The target is a Rieske domain-containing protein from Alphaproteobacteria.

Target sequence: MKDELMSTSWSTLCAAGDLPDGEARAFEIEGARLCLVNDAGSYFCVDDLCTHGKAYLSEGYCDTEDCVLECPLHGGLFDYRNGEACGEPAEKPVKSYAVRVADGHVQVQL

Starting minibinder: SFERKMQAAFEQFLREMAKADRAIAELKRLFKAGEAFDSKADLLRSLGEIENVKERIRGKYRRTVRRIKEEAAAQ

Predicted complex (target, then binder):
Amino acid sequence: MKDELMSTSWSTLCAAGDLPDGEARAFEIEGARLCLVNDAGSYFCVDDLCTHGKAYLSEGYCDTEDCVLECPLHGGLFDYRNGEACGEPAEKPVKSYAVRVADGHVQVQL
Amino acid sequence: SFERKMQAAFEQFLREMAKADRAIAELKRLFKAGEAFDSKADLLRSLGEIENVKERIRGKYRRTVRRIKEEAAAQ
């Protein structure tokens, strides 16, 4: 069991509180570009690249009232809690990642 | 404090507006590169959507400021 826990890796993105409430930010880690959202101290993480086009979700509007990221290219909506496409023209989901806060750091499981 | 809350609200507003302006610049760059857009009309529609986002950012800022002022007045 210890080997299974040691093989489950969490990668640190930032210190808790570095990303202000209501904001989204890009992180590049282990060859991936991710979008991290802080929603009132709950963190969510999805792939940053919009599945509809050549745009990054972290550069669009983060709407914590509806829990969506709005792609800046054509306004496609993605639920940042699970990556689901939820507003046209977005059709394909983005990958969602497990996130935790441990020892004052926001960590993601790739 | 009231002053810190007001400053934080303004700084968030500025960051969100700056993001929108960068998105505008990126859309124009993609159009000039022959990427992502079928026509100039398609570009203009996408720029219009970002202007709608900027209005939502302004509205959010106004509501936040009102809430901070109301909280301070209730003390």
């Amino acid at each position: 069991m210890k080997d299974e826990l040691m093989s489950t890796s969490w990668s640190t993105l930032c210190a808790a509180g570095d990303l202000p409430d209501g904001e989204a930010r890009a992180f590049e880690i282990e060859g991936a570009r991710l979008c991290l959202v802080n929603d009132a101290g709950s963190y969510f993480c999805v792939d940053d690249l919009c599945t509809h086009g050549k745009a990054y979700l972290s550069e669009g509007y983060c709407d914590t009232e509806d829990c969506v990221l709005e792609c800046p290219l054509h306004g496609g909506l993605f639920d940042y809690r699970n990556g689901e496409a939820c507003g046209e023209p977005a059709e394909k989901p983005v990958k969602s990642y497990a996130v935790r806060v441990a020892d004052g750091h926001v960590q993601v499981q790739l | 404090s009231f002053e810190r809350k007001m400053q934080a609200a303004f700084e968030q507003f500025l960051r969100e507006m700056a993001k929108a302006d960068r998105a505008i610049a990126e859309l124009k760059r993609l159009f000039k590169a022959g990427e992502a857009f079928d026509s100039k009309a398609d570009l203009l529609r996408s720029l219009g959507e970002i202007e709608n986002v900027k209005e939502r950012i302004r509205g959010k800022y106004r509501r936040t400021v009102r809430r901070i002022k109301e909280e301070a007045a209730a003390q």

All structures and changes in binding described here are computed predictions, not measurements.

## Mutant 1: Arg22 to Phe, Lys60 to Tyr

The interaction between the target and the variant with Arg22 to Phe and Lys60 to Tyr is predicted to suffer badly. In the baseline, so far the starting design, binder Arg22 forms a salt bridge with target Glu59, while Lys60 only grazes target Gly22 and Tyr61. The mutant cannot be placed reliably. Removing positive charges beside an acidic surface may be the cause, but either edit could be responsible.

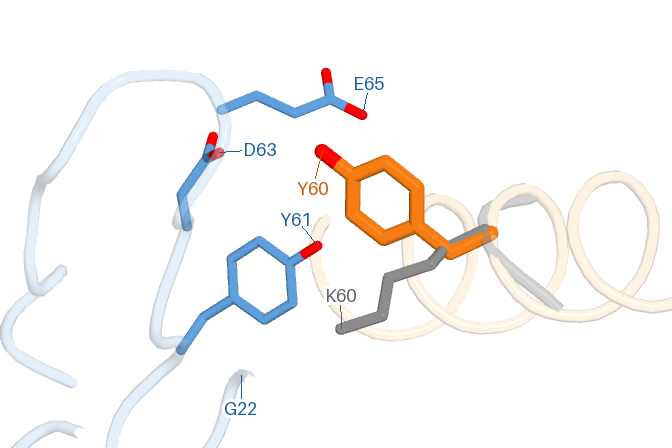
Lys60 to Tyr overlaid on the baseline pose, with the old side chain gray, the new one orange, and target Gly22, Tyr61, Asp63 and Glu65 blue. Throughout, dashed lines are the polar contacts of just the one model drawn; some don't hold up in repeat predictions, and the text doesn't count them.

## Mutant 2: Arg56 to Gln

The complex with the binder bearing Arg56 to Gln is predicted to be much looser than the baseline. Arg56, on binder helix 2, pairs with target Glu70, and neutral Gln gives no dependable binding mode. This suggests that positive charge matters here.

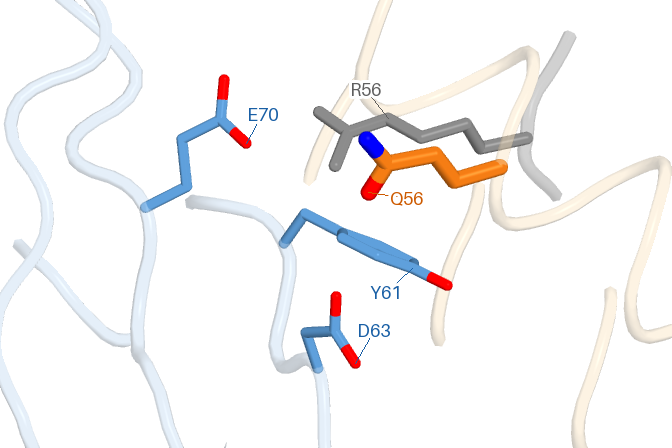
Arg56 to Gln overlaid on the baseline pose, near target Tyr61, Asp63 and Glu70.

## Mutant 3: Ser46 to Thr, Lys60 to Arg

Introducing Ser46 to Thr and Lys60 to Arg is expected to lower binding sharply. Ser46, on binder helix 2, hydrogen-bonds to the backbone of target Leu73. The extra methyl of Thr might crowd that bond, but the mutant's placement is uncertain and Arg60 could share the blame.

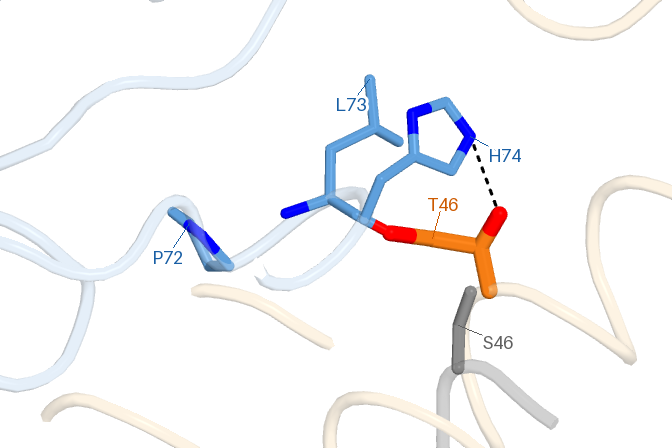
Ser46 to Thr beside target Pro72, Leu73 and His74.

## Mutant 4: Asp42 to Asn

With Asp42 to Asn, the modelled complex seems more loosely bound. Asp42, on binder helix 2, only brushes target His74, and the mutant has no clear placement, so the contacts don't explain the loss.

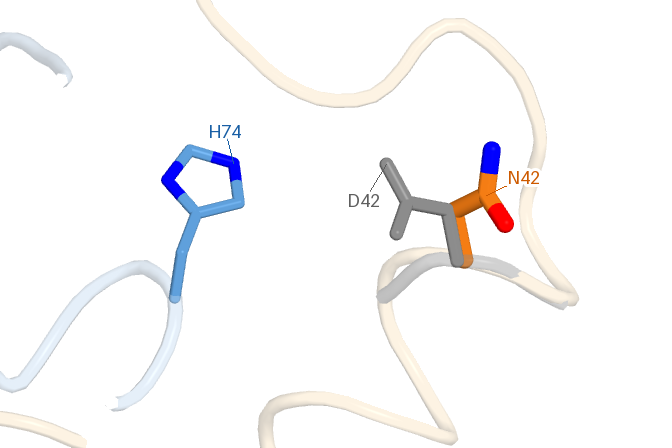
Asp42 to Asn beside target His74.

## Mutant 5: Glu35 to Gly

On this prediction, Glu35 to Gly would make binding much weaker. Glu35, in the binder's loop, has only marginal contact with target Lys54, yet the mutant fails to dock convincingly. Gly may loosen the loop or remove a longer-range attraction.

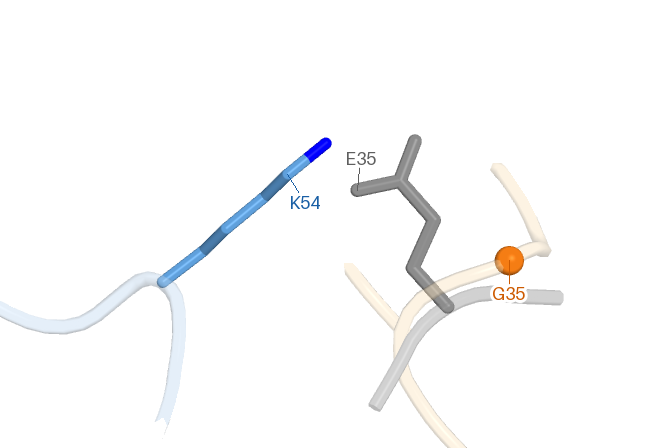
Glu35 to Gly beside target Lys54.

## Mutant 6: Leu27 to Asn

The interaction between the target and the Leu27 to Asn variant is predicted to benefit greatly. Leu27, on binder helix 1, rests against target Leu73, whereas Asn hydrogen-bonds to the backbone of target Pro72. That directional bond probably helps position the binder on this loop. Binder Phe37 also gains contact with target His74, and binder Glu49 no longer sits close to the like-charged target Glu70. This becomes the baseline.

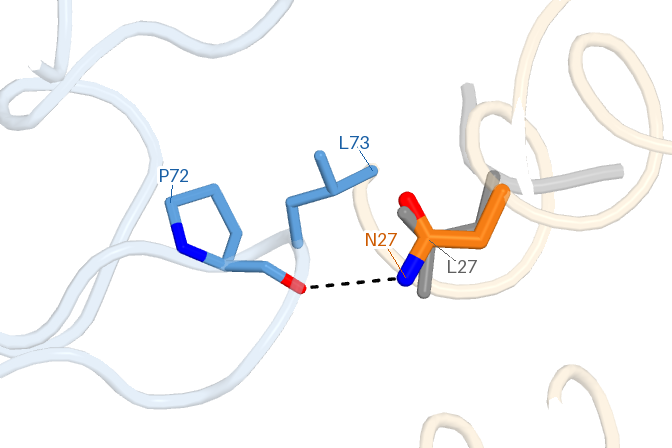
Leu27 to Asn beside target Pro72 and Leu73.

## Mutant 7: Glu49 to Lys, Arg56 to Lys

The complex with the binder bearing Glu49 to Lys and Arg56 to Lys is predicted to be much tighter than the baseline. On binder helix 2, Glu49 has no steady partner, but Lys49 hydrogen-bonds to the backbone of target His74. Lys56 stays positive while trading the bridge to target Glu70 for packing against target Tyr61.

Elsewhere, binder Ala36 engages target Leu73 and His74, and binder Lys60 bonds to the backbone of target Gly22. Reversing a negative charge near an acidic surface plausibly helps, though neither edit is tested alone. Both carry forward.

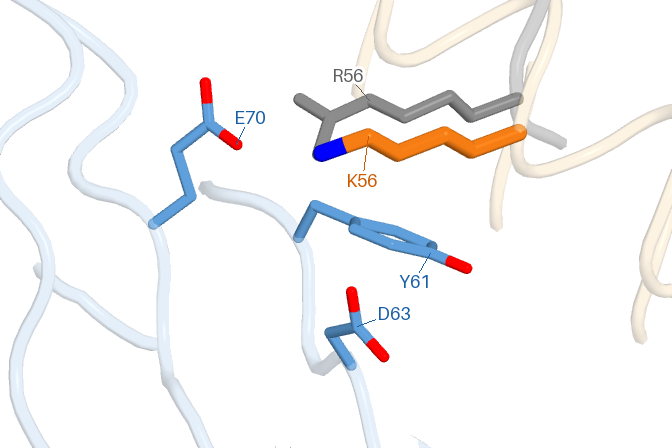
Arg56 to Lys beside target Tyr61, Asp63 and Glu70.

## Mutant 8: Lys19 to His, Ile57 to Met

Introducing Lys19 to His and Ile57 to Met is expected to lower binding steeply. Lys19, on binder helix 1, hydrogen-bonds to the backbone of target Ala24 and Ser58 and lies against Glu59. The shorter His hardly reaches this patch, and the bridge from binder Arg22 to target Glu59 is among the other losses. Met57 contacts target Tyr61 as Ile does, making His19 the likelier, though unproven, cause.

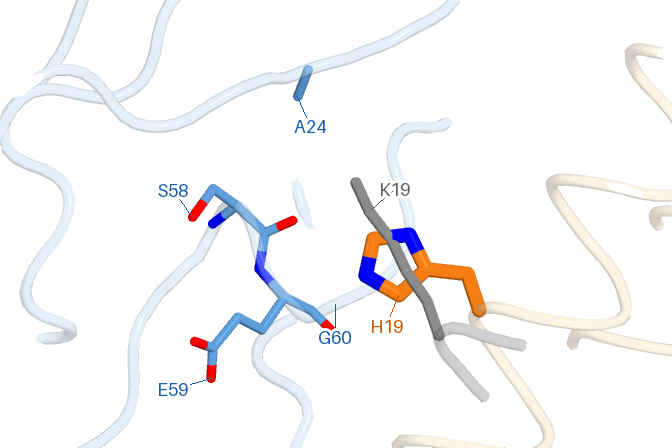
Lys19 to His beside target Ala24, Ser58, Glu59 and Gly60.

## Mutant 9: Lys19 to Arg, Ala36 to Lys

With Lys19 to Arg and Ala36 to Lys, the modelled complex seems far more loosely bound. No trustworthy arrangement emerges. Arg keeps the charge but may not fit the backbone site that Lys19 uses, while a long Lys in the binder's loop may crowd target Leu73 and His74, where Ala36 nestles. The effects can't be separated.

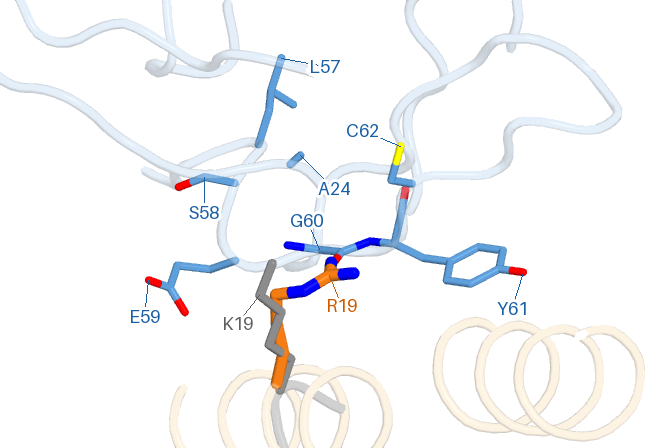
Lys19 to Arg overlaid on the baseline pose, near target Ala24 and Leu57 through Cys62.

## Mutant 10: Lys19 to Leu

On this prediction, Lys19 to Leu would make binding much weaker. Leu still lies against target Glu59 but cannot hydrogen-bond to the target backbone. Binder Arg22 loses its salt bridge and binder Ala36 its contacts. This single edit suggests that the amino group of Lys19 is an anchor that packing alone can't replace.

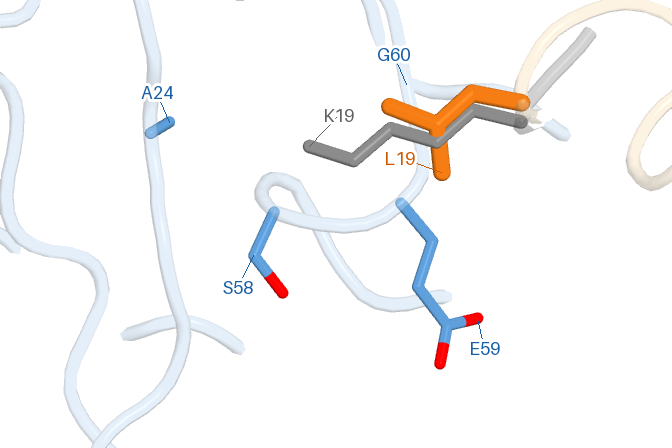
Lys19 to Leu beside target Ala24, Ser58, Glu59 and Gly60.

## Mutant 11: Ala36 to Gly

The interaction between the target and the Ala36 to Gly variant is predicted to be essentially unaffected. The binder's loop loses a methyl against target Leu73 but keeps its backbone hydrogen bond to target His74, which binder Ser46 now contacts too. The methyl appears dispensable. The baseline retains Ala.

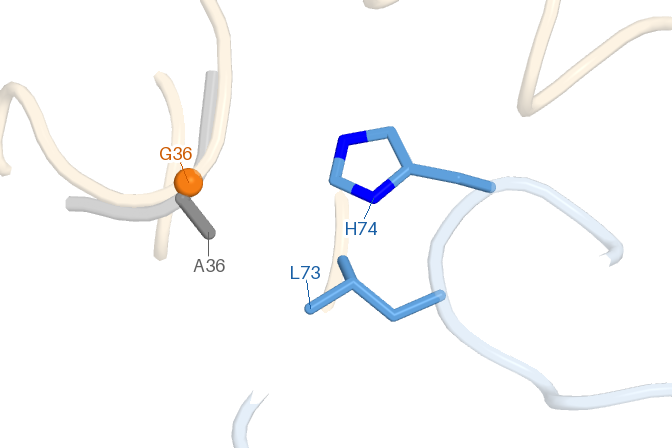
Ala36 to Gly beside target Leu73 and His74.

## Mutant 12: Glu16 to Phe, Ile57 to Val

The complex with the binder bearing Glu16 to Phe and Ile57 to Val is predicted to be tighter than the baseline. Glu16, on binder helix 1, only skims target Gly22 and Tyr61, while Phe settles against target Glu23 and Tyr61. Val57 preserves the contact with that tyrosine, though binder Lys60 loses its hydrogen bond. Replacing an acid with a ring plausibly suits this acidic, aromatic patch, but the credit belongs to the pair. Both edits join the baseline.

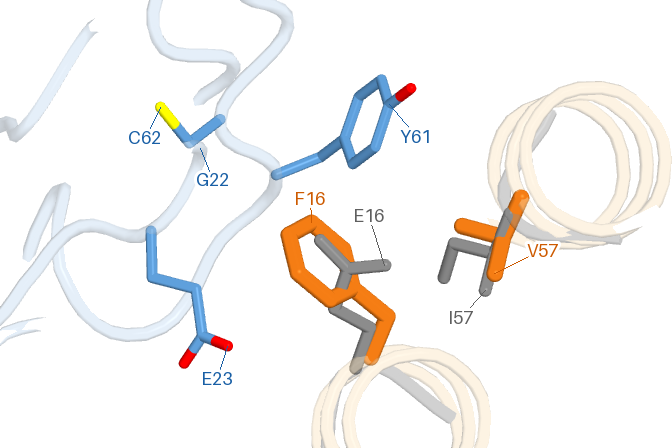
Glu16 to Phe and Ile57 to Val beside target Gly22, Glu23, Tyr61 and Cys62.

## Mutant 13: Asn27 to Ser

Introducing Asn27 to Ser is expected to lower binding greatly. Ser seems too short to reproduce Asn's bond to target Pro72 or its packing against Leu73, and binder Ala36 loses its hold on the same loop. A new salt bridge from binder Lys56 to target Glu70 doesn't compensate.

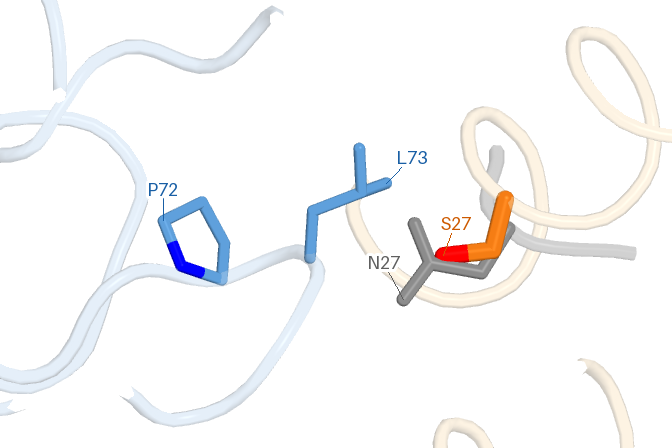
Asn27 to Ser beside target Pro72 and Leu73.

## Mutant 14: Asn27 to His

With Asn27 to His, the modelled complex seems more loosely bound. His stays against target Leu73 but bonds to its backbone instead of Pro72's, and binder Lys56 again pairs with target Glu70. Keeping a backbone bond may explain why His costs less than Ser.

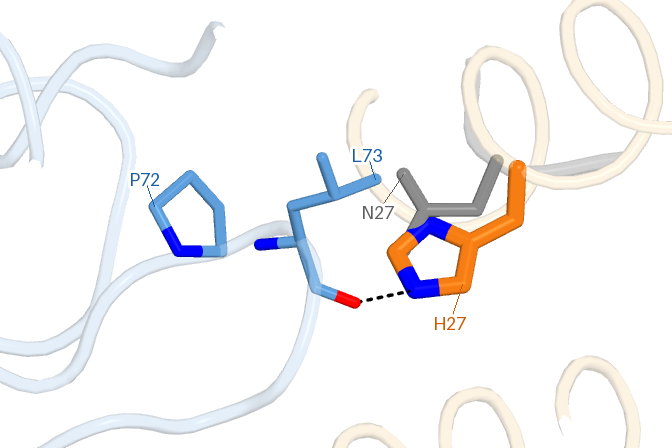
Asn27 to His beside target Pro72 and Leu73.

## Mutant 15: Asn27 to Tyr

On this prediction, Asn27 to Tyr would make binding far weaker. The mutant has no well-defined position on the target. Tyr is probably too bulky for the spot where Asn meets target Pro72 and Leu73.

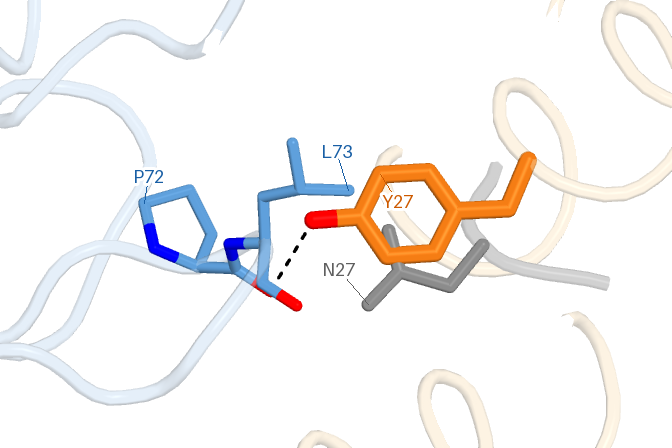
Asn27 to Tyr beside target Pro72 and Leu73.

## Mutant 16: Phe37 to Met, Lys49 to Arg

The interaction between the target and the variant with Phe37 to Met and Lys49 to Arg is predicted to suffer. In the binder's loop, Met37 keeps target Leu73 but loses His74, and Ala36 slips off target Leu73. Arg49 exchanges the backbone bond to target His74 for bonds to target Cys71 and Pro72, a salt bridge with Glu70 and added packing. Lost loop contacts may outweigh these gains, but neither edit is isolated.

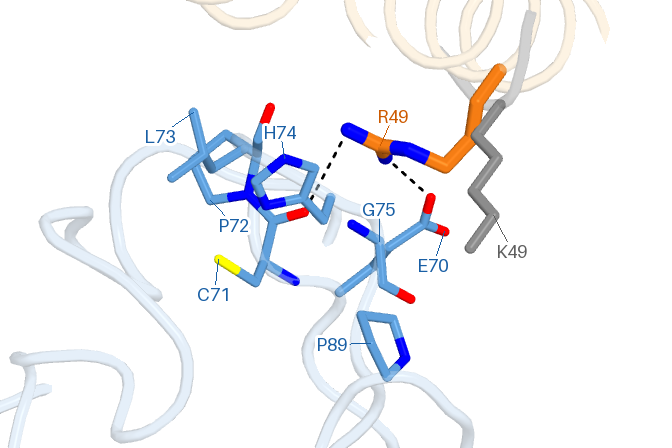
Lys49 to Arg beside target Glu70 through Gly75 and Pro89.

## Mutant 17: Lys19 to Phe, Arg63 to Glu

The complex with the binder bearing Lys19 to Phe and Arg63 to Glu is predicted to be much looser than the baseline. Its geometry is unresolved, and either edit could hurt. Phe cannot make Lys19's bond to the backbone of target Ser58, and Glu63, on binder helix 2, puts a like charge where Arg pairs with target Glu65.

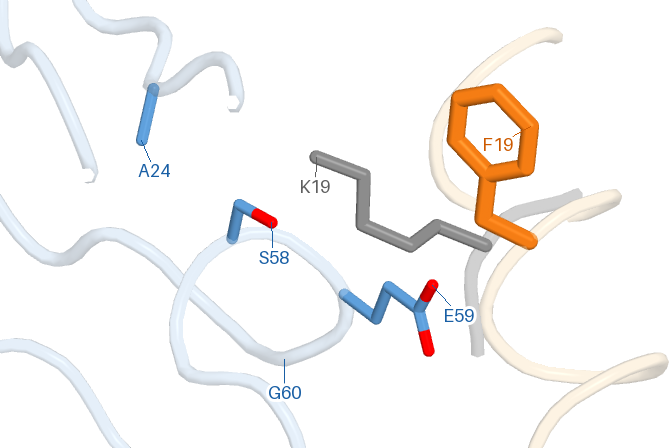
Lys19 to Phe overlaid on the baseline pose, near target Ala24, Ser58, Glu59 and Gly60.

## What the predictions favor

The best design is mutant 12, predicted to bind far better than the start. It carries Glu16 to Phe, Leu27 to Asn, Glu49 to Lys, Arg56 to Lys and Ile57 to Val.

Final sequence: SFERKMQAAFEQFLRFMAKADRAIAENKRLFKAGEAFDSKADLLRSLGKIENVKEKVRGKYRRTVRRIKEEAAAQ

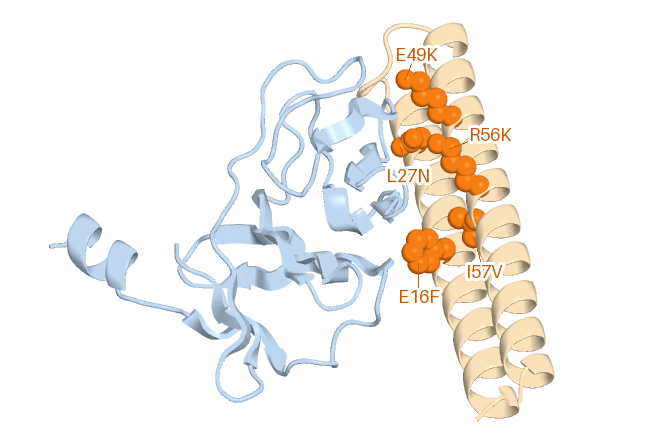
The final complex, with the target pale blue, the binder pale orange and side chains that differ from the start as orange spheres.

The predictions favor polar side chains sized to reach the target's exposed backbone: binder Lys19 to target Ser58, Asn27 to Pro72, Ser46 to Leu73 and Lys49 to His74. The evidence is clearest for Lys19 and Asn27, which are tested by single edits.

They also favor covering target Tyr61 with binder Phe16, Val53, Val57 and the long chain of Lys56, and meeting target Leu73 and His74 with binder Phe37 and a small residue at 36. Around these, binder Gln12 hydrogen-bonds to target Asp21 and Glu23, while binder Arg15 and Arg63 pair with target Glu23 and Glu65.

On the binder, the predictions argue against replacing Lys19, going shorter or bulkier than Asn27, neutralizing position 56, or assuming that peripheral residues such as Glu35 and Asp42 are free to change. An added salt bridge to target Glu70 does not by itself signal tighter predicted binding.